Nanobody variants against a transferrin-binding protein B barrel domain

The surface covered by the binder lay where a helix of the target ran alongside several beta strands, and it combined a hydrophobic patch with a scattering of acidic side chains. The target was a transferrin-binding protein B C-lobe/N-lobe beta barrel domain-containing protein from Yoonia, and the binder was a nanobody of 121 residues. All structures and binding outcomes described here were predicted by computation, and none was measured.

Target sequence: MRNFVTGVAALALLGACATPNPPTVTSRAVDRAFDGALEIANLPIAQVDDLPTGTVTYDGQIGADVEGDQLGSVLADMTMIVGFASNDIKGDVTNINLIDQNGDPDQRFDGTLLISGIESNGNLDAGASGLISGVDGSGRAVESDLNLDLEGTVRNGMRDGDSVYGSVTGEARGDLDLTFDGVFFGNN

Starting nanobody sequence: QVQLVETGGGLVQPGGSLRLSCTASGFTISKYFMHWVRQAPGKGLEWLSSITGGLGTTSYADSVKGRFTISRDNAKNTLYLQMNSLQPDDTAVYFCARMWMLKSRLLLLYWGQGTQVTVSS

This is the structural model for those sequences.
């Protein structure tokens, strides 16, 4: 959206502004997610003999730094379903919240990313992609294609192979151009 | 598979300069936010500087702003930290890292073995 600064006429801008979705996380929830990520990051990497033999659902989050047309971080929910016999990964990323540079939740983007990838000997290599939409700093409705790369490992928590942890990188392209760098984490 | 190797540390007198290097293998540094952190004896990790992926936007902690400069050479897959006007309290092991950072909280994903910087007369 172009900024409509200073003009003789207040051009009819009512239809040009959009209302962002309120965030669905609190600052306290952001801190707890960071604590959770740290805990899982310190778990030992599962060896092949520690791995589950069937299909396991890991629920957790993606937390990443954001640069580009927005600055701050993102915190989103992740469900990662790993078939250890079929060597496939599927799942989704939902509830995508933008966190400002002060650590305060700003808005929730609409959209769901679909996860697809491969598991091999406890190594996880997946992508997550989809359309997201929200509101930029000028009040303009925006839409971008978000593509994330997830690379990580299965970890041993309270039970062998019950956790996952790794890196997230990626980009959004479209009305907002963003880059992402952070982590994913989850447990069963 | 992912490896970061820091070099360039050493002993230097107060007011001196050093340039640290961090060579990455197993990933392309220009795709990621890269950081320098340090750990002084008996202290926790201190964030110093970051450079973002793609655009290469830089940021610095107040304690080093104006004295330290982060840069990278994408062709060599190498991150640099130019350190000027070094003082004794800059003595630390210096690490390059990939991490998630929120406010002053650091969650390291990958880091190297570190390189020792000692500032002493």
């Amino acid at each position: 959206m172009r900024n409509f600064v200073t003009g003789v006429a207040a051009l009819a801008l009512l239809g040009a502004c959009a209302t962002p979705n309120p965030p669905t996380v609190t600052s306290r929830a952001v801190d707890r997610a960071f604590d959770g990520a740290l805990e899982i990051a310190n778990l030992p990497i599962a060896q092949v003999d520690d791995l589950p033999t069937g299909t396991v659902t890991y629920d957790g989050q993606i937390g990443a730094d954001v640069e580009g047309d927005q600055l701050g971080s993102v915190l989103a929910d992740m469900t990662m379903i790993v078939g250890f016999a079929s060597n496939d990964i599927k799942g989704d990323v939902t509830n995508i919240n933008l966190i400002d540079q002060n650590g305060d939740p700003d808005q929730r983007f609409d959209g769901t990313l679909l996860i697809s990838g491969i598991e091999s000997n406890g190594n996880l290599d997946a992508g997550a992609s989809g359309l997201i939409s929200g509101v930029d700093g000028s009040g303009r409705a925006v839409e971008s294609d978000l593509n994330l790369d997830l690379e990580g490992t299965v970890r041993n928590g309270m039970r062998d192979g019950d956790s996952v942890y790794g890196s997230v990188t990626g980009e959004a392209r479209g009305d907002l151009d963003l880059t992402f760098d952070g982590v994913f984490f989850g447990n069963n | 598979q992912v490896q970061l190797v820091e070099t360039g540390g050493g002993l230097v007198q107060p007011g001196g300069s050093l340039r640290l290097s961090c060579t990455a293998s197993g990933f392309t540094i220009s795709k990621y936010f890269m950081h320098w952190v340090r750990q002084a004896p008996g202290k926790g990790l201190e964030w110093l500087s970051s450079i973002t992926g793609g655009l290469g936007t830089t940021s610095y902690a107040d304690s080093v702003k104006g004295r330290f400069t982060i840069s990278r050479d994408n062709a060599k897959n190498t991150l640099y930290l130019q350190m000027n006007s070094l003082q004794p309290d800059d003595t630390a092991v210096y690490f390059c890292a990939r991490m998630w950072m929120l406010k002053s909280r650091l969650l390291l994903l990958y880091w190297g073995q570190g390189t020792q910087v000692t500032v002493s007369s």

Residues were numbered sequentially along each chain, not by an antibody scheme. In the starting model, the nanobody's CDR3 loop spanned the target's helix around F34 and the neighbouring strands, CDR1 lay over target D65 to E67 and D181, and CDR2 met target E67. Each variant carried mutations in the nanobody and was compared with the baseline, the best design up to that point.

Mutating W to Y at position 100 gave a variant predicted to bind far worse. This CDR3 tryptophan had rested against target F34, G63, A64 and V183, bridging helix and strands, and with tyrosine the nanobody could not be placed reliably. The smaller ring probably could not cover the flat surface left by the target's glycine and alanine.

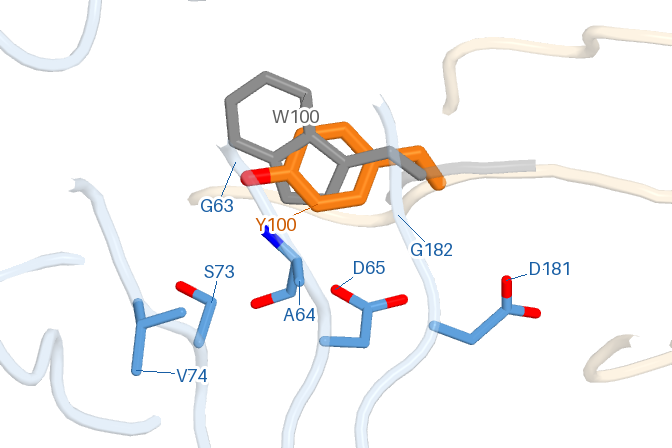
W to Y at position 100, with the old side chain in gray, the new one in orange and target residues, including G63, A64 and D65, in blue. Throughout, dashed lines are the polar contacts of just the one model drawn; the discussion ignores those that don't recur across predictions.

With G to A at position 53, the nanobody was predicted to bind better, and this variant became the baseline. The CDR2 glycine had grazed target E67 and T179, whereas alanine grazed only T179. Elsewhere, binder R98 gained a hydrogen bond to target S167, binder T52 lost one to target E67, and binder L109 shifted from target Y165 to V183. Alanine may have stiffened the loop, since its own contacts did not explain the gain.

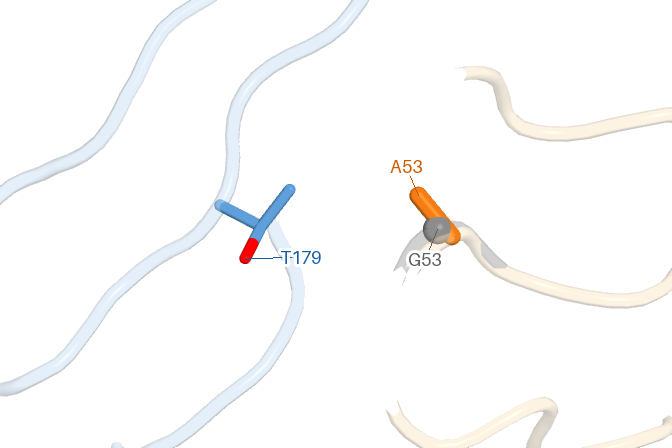
G to A at position 53, beside target T179.

The mutation R to L at position 98 made predicted binding far worse. The arginine, at the base of CDR3, had formed a salt bridge with target D181 and a hydrogen bond with S167. Leucine could supply neither, which may be why no dependable complex emerged.

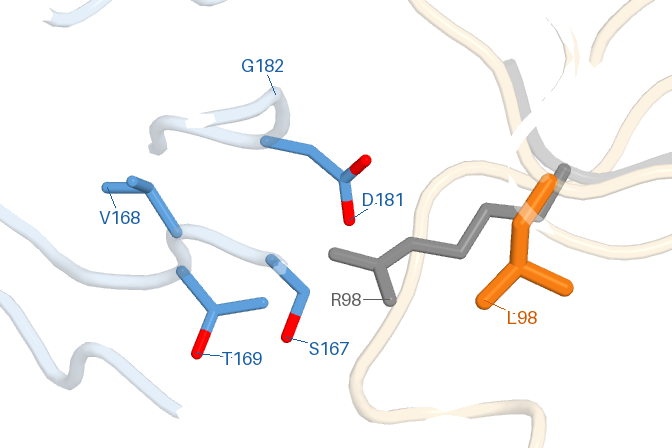
R to L at position 98, near target S167 and D181.

A variant carrying W to S at position 100 was predicted to bind far worse. Its placement was uncertain, and a small polar serine presumably left empty the space that tryptophan had filled between target F34 and the strands.

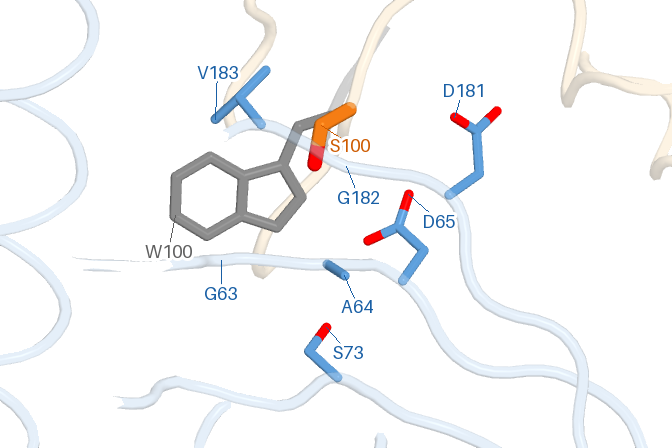
W to S at position 100, with target G63, A64 and V183.

After A to Y at position 53, modelled binding was far worse. Alanine had only brushed target T179, while tyrosine lay against target D100, Q101, N102 and G103 in a different binding arrangement. The original arrangement probably had no room for a large ring at this point in CDR2.

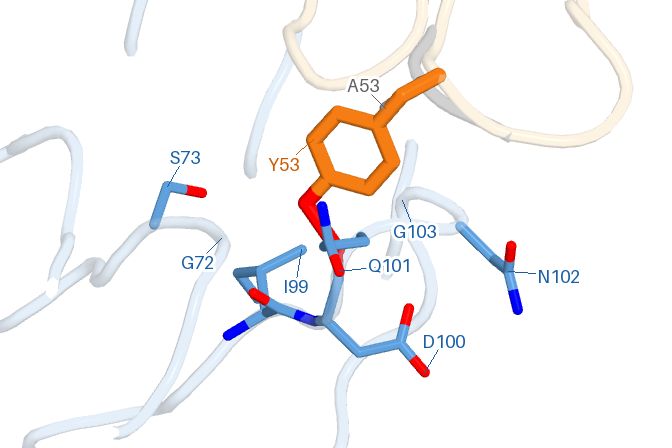
A to Y at position 53, with the old binder laid onto the new pose near target D100 to G103.

Combining L to D at position 55 with L to I at position 109 gave far worse predicted binding. The nanobody sat differently, with the CDR2 aspartate skimming target N102, whereas leucine 55 had lacked a steady partner. In CDR3, isoleucine kept none of leucine 109's packing against target S167 and V183. An added negative charge may have suited this acidic surface poorly, but the two effects could not be separated.

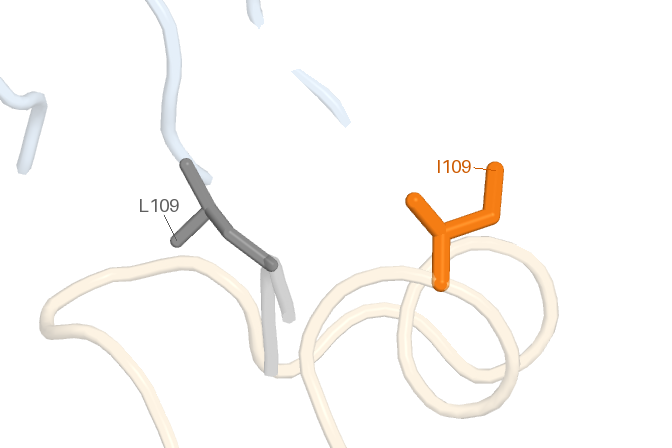
L to I at position 109, with the old binder laid onto the new pose and no target residue close enough to be drawn.

The variant with F to Y at position 33 and R to E at position 105 was predicted to bind far worse. Binder F33 had covered target D65 to E67, T179 and D181, but in the altered complex tyrosine lay against target V30 and G103 and hydrogen-bonded to D31. Binder R105 had engaged target D31, F34 and D35, whereas glutamate found no lasting partner. Repulsion by those aspartates was plausible, although the added hydroxyl could also have contributed.

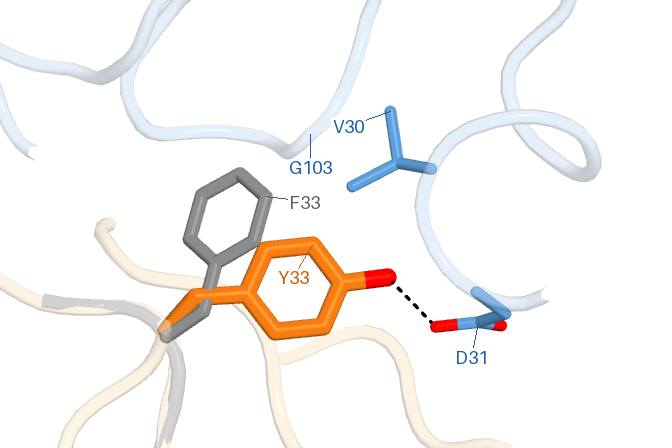
F to Y at position 33, with the old binder laid onto the new pose near target V30, D31 and G103.

Together, K to Q at position 31 and W to K at position 100 left the nanobody predicted to bind far worse. No trustworthy arrangement was found. Binder K31 in CDR1 had scarcely reached target T169, so suspicion fell mainly on replacing the well-packed tryptophan with a flexible, charged chain, in keeping with the single mutations there.

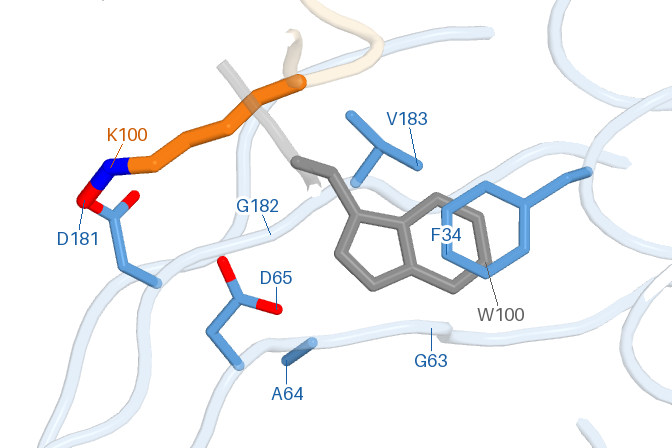
W to K at position 100, among target F34, G63, A64 and V183.

Pairing Y to V at position 32 with G to R at position 54 produced a variant predicted to bind better, and both mutations joined the baseline. In CDR1, valine kept the tyrosine's contact with target D181 but gave up T169. Position 54, previously without a steady contact, now formed a backbone hydrogen bond to target E67, as did binder A53 and L55, and binder T52 regained its bond there. This closer fit of CDR2 may have outweighed some losses elsewhere and the new arginine's proximity to the like-charged target R173. Neither mutation could be credited alone.

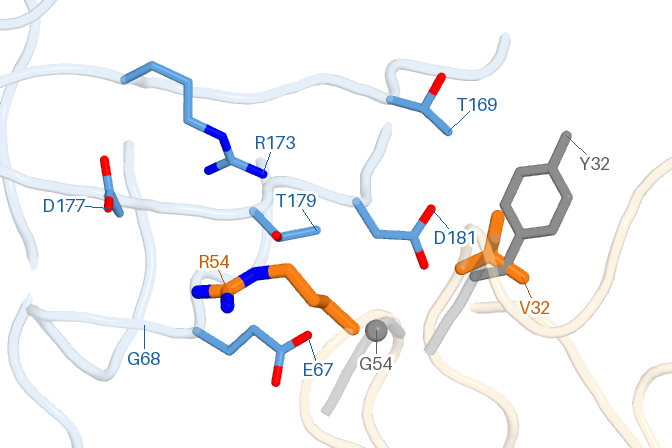
Y to V at position 32 and G to R at position 54, with target E67, T169, R173 and D181.

Predicted binding was far worse with M to G at position 101 and L to Y at position 108. Both CDR3 positions behaved as before, the first keeping its backbone hydrogen bond to target D65 and the second its marginal contact with target Y165. The contacts therefore did not explain the result, though glycine might have loosened the loop beside binder W100.

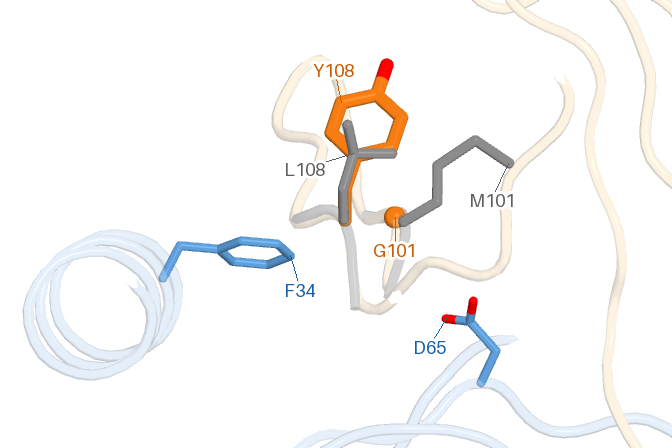
M to G at position 101 and L to Y at position 108, with target F34 and D65.

A variant combining K to N at position 31 and R to L at position 105 was predicted to bind worse. Asparagine lost the lysine's faint contact with target T169. Leucine still leaned on target F34 but lacked the arginine's salt bridge to D35 and hydrogen bond to the D31 backbone, suggesting that hydrophobic packing replaced only part of what arginine offered the helix.

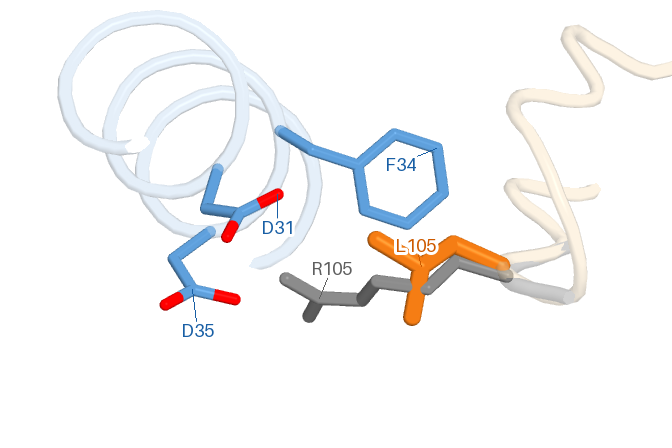
R to L at position 105, beside target D31, F34 and D35.

The mutations F to H at position 33 and L to M at position 107 led to far worse modelled binding. Histidine retained the backbone hydrogen bond to target D181 but no longer packed against V66 or D181, and binder M101 lost its bond to target D65. Methionine met the same target residues as leucine, namely F34, A37, L38 and V183. The smaller, more polar ring thus seemed the likelier cause, although it was not tested alone.

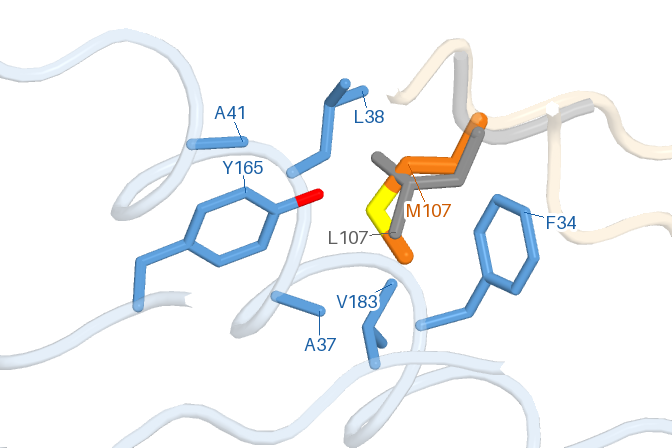
L to M at position 107, with target F34, A37, L38 and V183.

With W to E at position 100 and R to N at position 105, the nanobody was predicted to bind far worse. It could not be positioned with confidence. Both original side chains had lain against target F34, and the mutations removed aromatic bulk and a positive charge while adding an acid, probably a poor match for this surface.

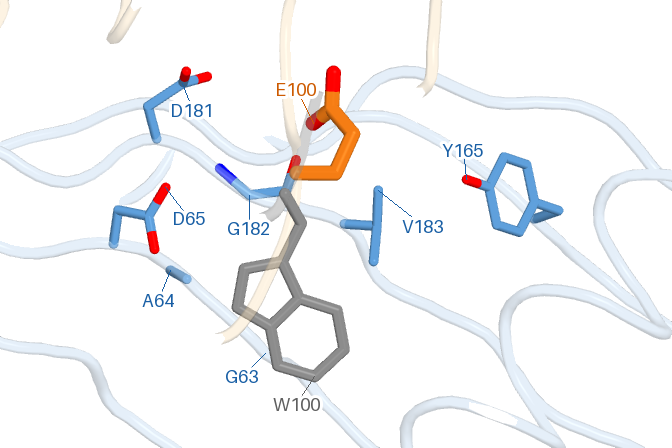
W to E at position 100, near target G63, A64, D65 and D181.

The variant bearing L to V at position 102 and L to G at position 106 was predicted to bind better and became the baseline. Valine stayed on target F34 while releasing V30, and glycine, like the leucine before it, only skirted F34. Binder R98 gained hydrogen bonds to target S167 and the V168 backbone, and binder K103 gained one to target S27, although binder L107 and L109 lost some packing. The smaller residues may jointly have let CDR3 settle into better polar contacts.

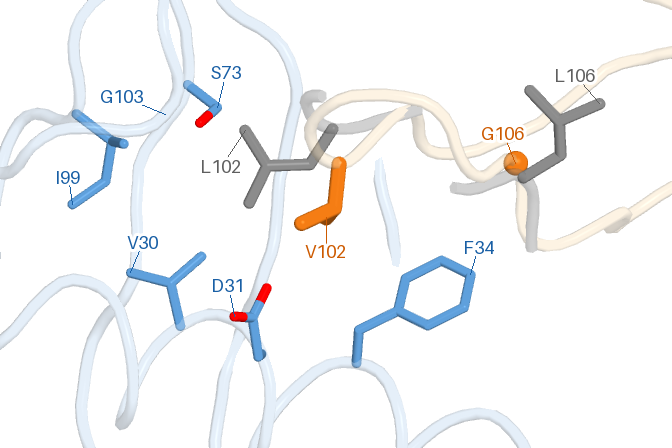
L to V at position 102 and L to G at position 106, with target V30, D31 and F34.

Introducing T to K at position 52 with R to N at position 98 made computed binding far worse. Lysine still touched target E67 but lost the threonine's hydrogen bond and formed no salt bridge. Asparagine hydrogen-bonded to target D181, without the arginine's charge pairing or its reach to S167 and V168. Either loss could have mattered.

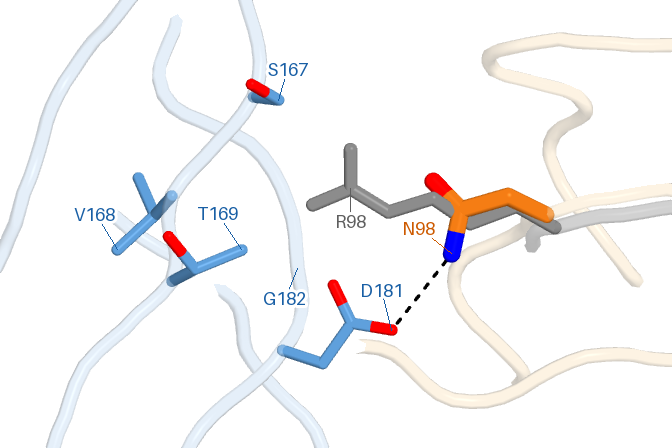
R to N at position 98, near target S167, V168 and D181.

For R to D at position 98 together with L to M at position 107, the prediction was far worse binding. Aspartate put a negative charge beside target D181, where arginine had formed a salt bridge. Methionine preserved the leucine's hydrophobic contacts and added target V183, so the charge reversal was the more plausible cause, though a cost from methionine could not be excluded.

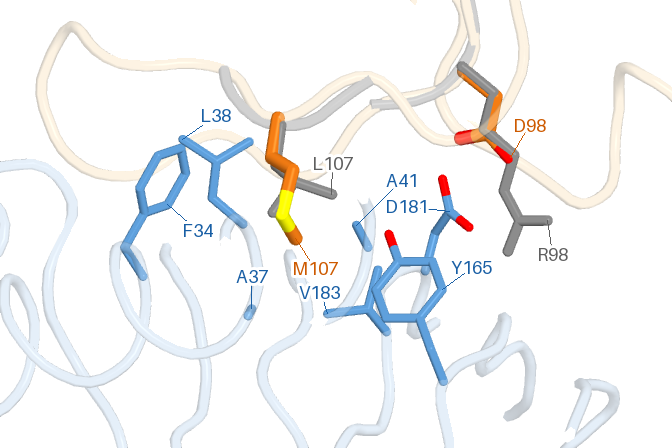
R to D at position 98 and L to M at position 107, with target F34, L38, Y165 and D181.

A variant with L to I at position 55 and R to T at position 105 was predicted to bind far worse. Isoleucine reproduced the leucine's packing and backbone hydrogen bond at target E67. Threonine remained against target F34 but lost the salt bridges to D31 and D35, and binder K103 no longer packed against D31. This pointed to the missing charge without isolating it.

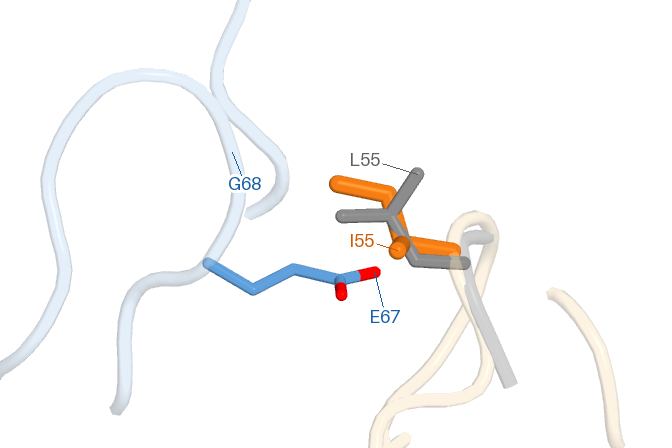
L to I at position 55, beside target E67 and G68.

The best design overall carried Y to V at position 32, G to A at position 53, G to R at position 54, L to V at position 102 and L to G at position 106. It was predicted to bind far better than the starting nanobody, and its interface was modelled with confidence.

Final nanobody sequence: QVQLVETGGGLVQPGGSLRLSCTASGFTISKVFMHWVRQAPGKGLEWLSSITARLGTTSYADSVKGRFTISRDNAKNTLYLQMNSLQPDDTAVYFCARMWMVKSRGLLLYWGQGTQVTVSS

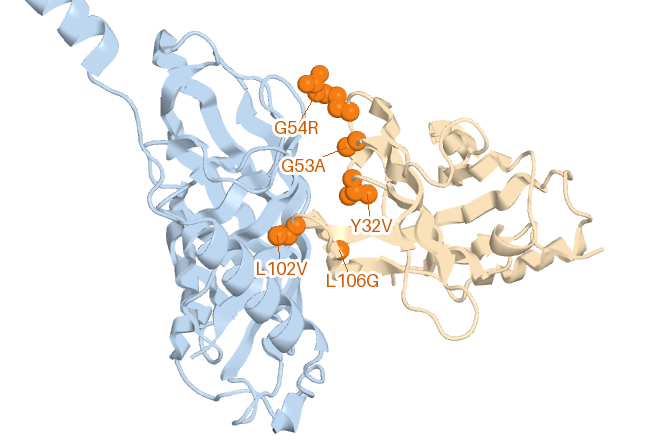
The whole final complex, with the target in pale blue, the binder in pale orange and the side chains that differ from the start as orange spheres.

Taken together, the predictions favored a binder with a hydrophobic centre flanked by positive charges. The firmest evidence supported tryptophan at position 100, between target F34 and the strands, and arginine at 98, paired with target D181. Paired mutations suggested arginine at 105 for target D31 and D35, and phenylalanine at 33 across the strands. Binder V102, L107 and L109 completed the nonpolar cover, while CDR2 held target E67 through T52 and backbone hydrogen bonds, with alanine preferred at 53. Smaller residues were accommodated at 32, 102 and 106. The predictions disfavored a smaller or charged side chain at 100, a bulky ring at 53, and variants that neutralized or reversed the charge at 98 or 105.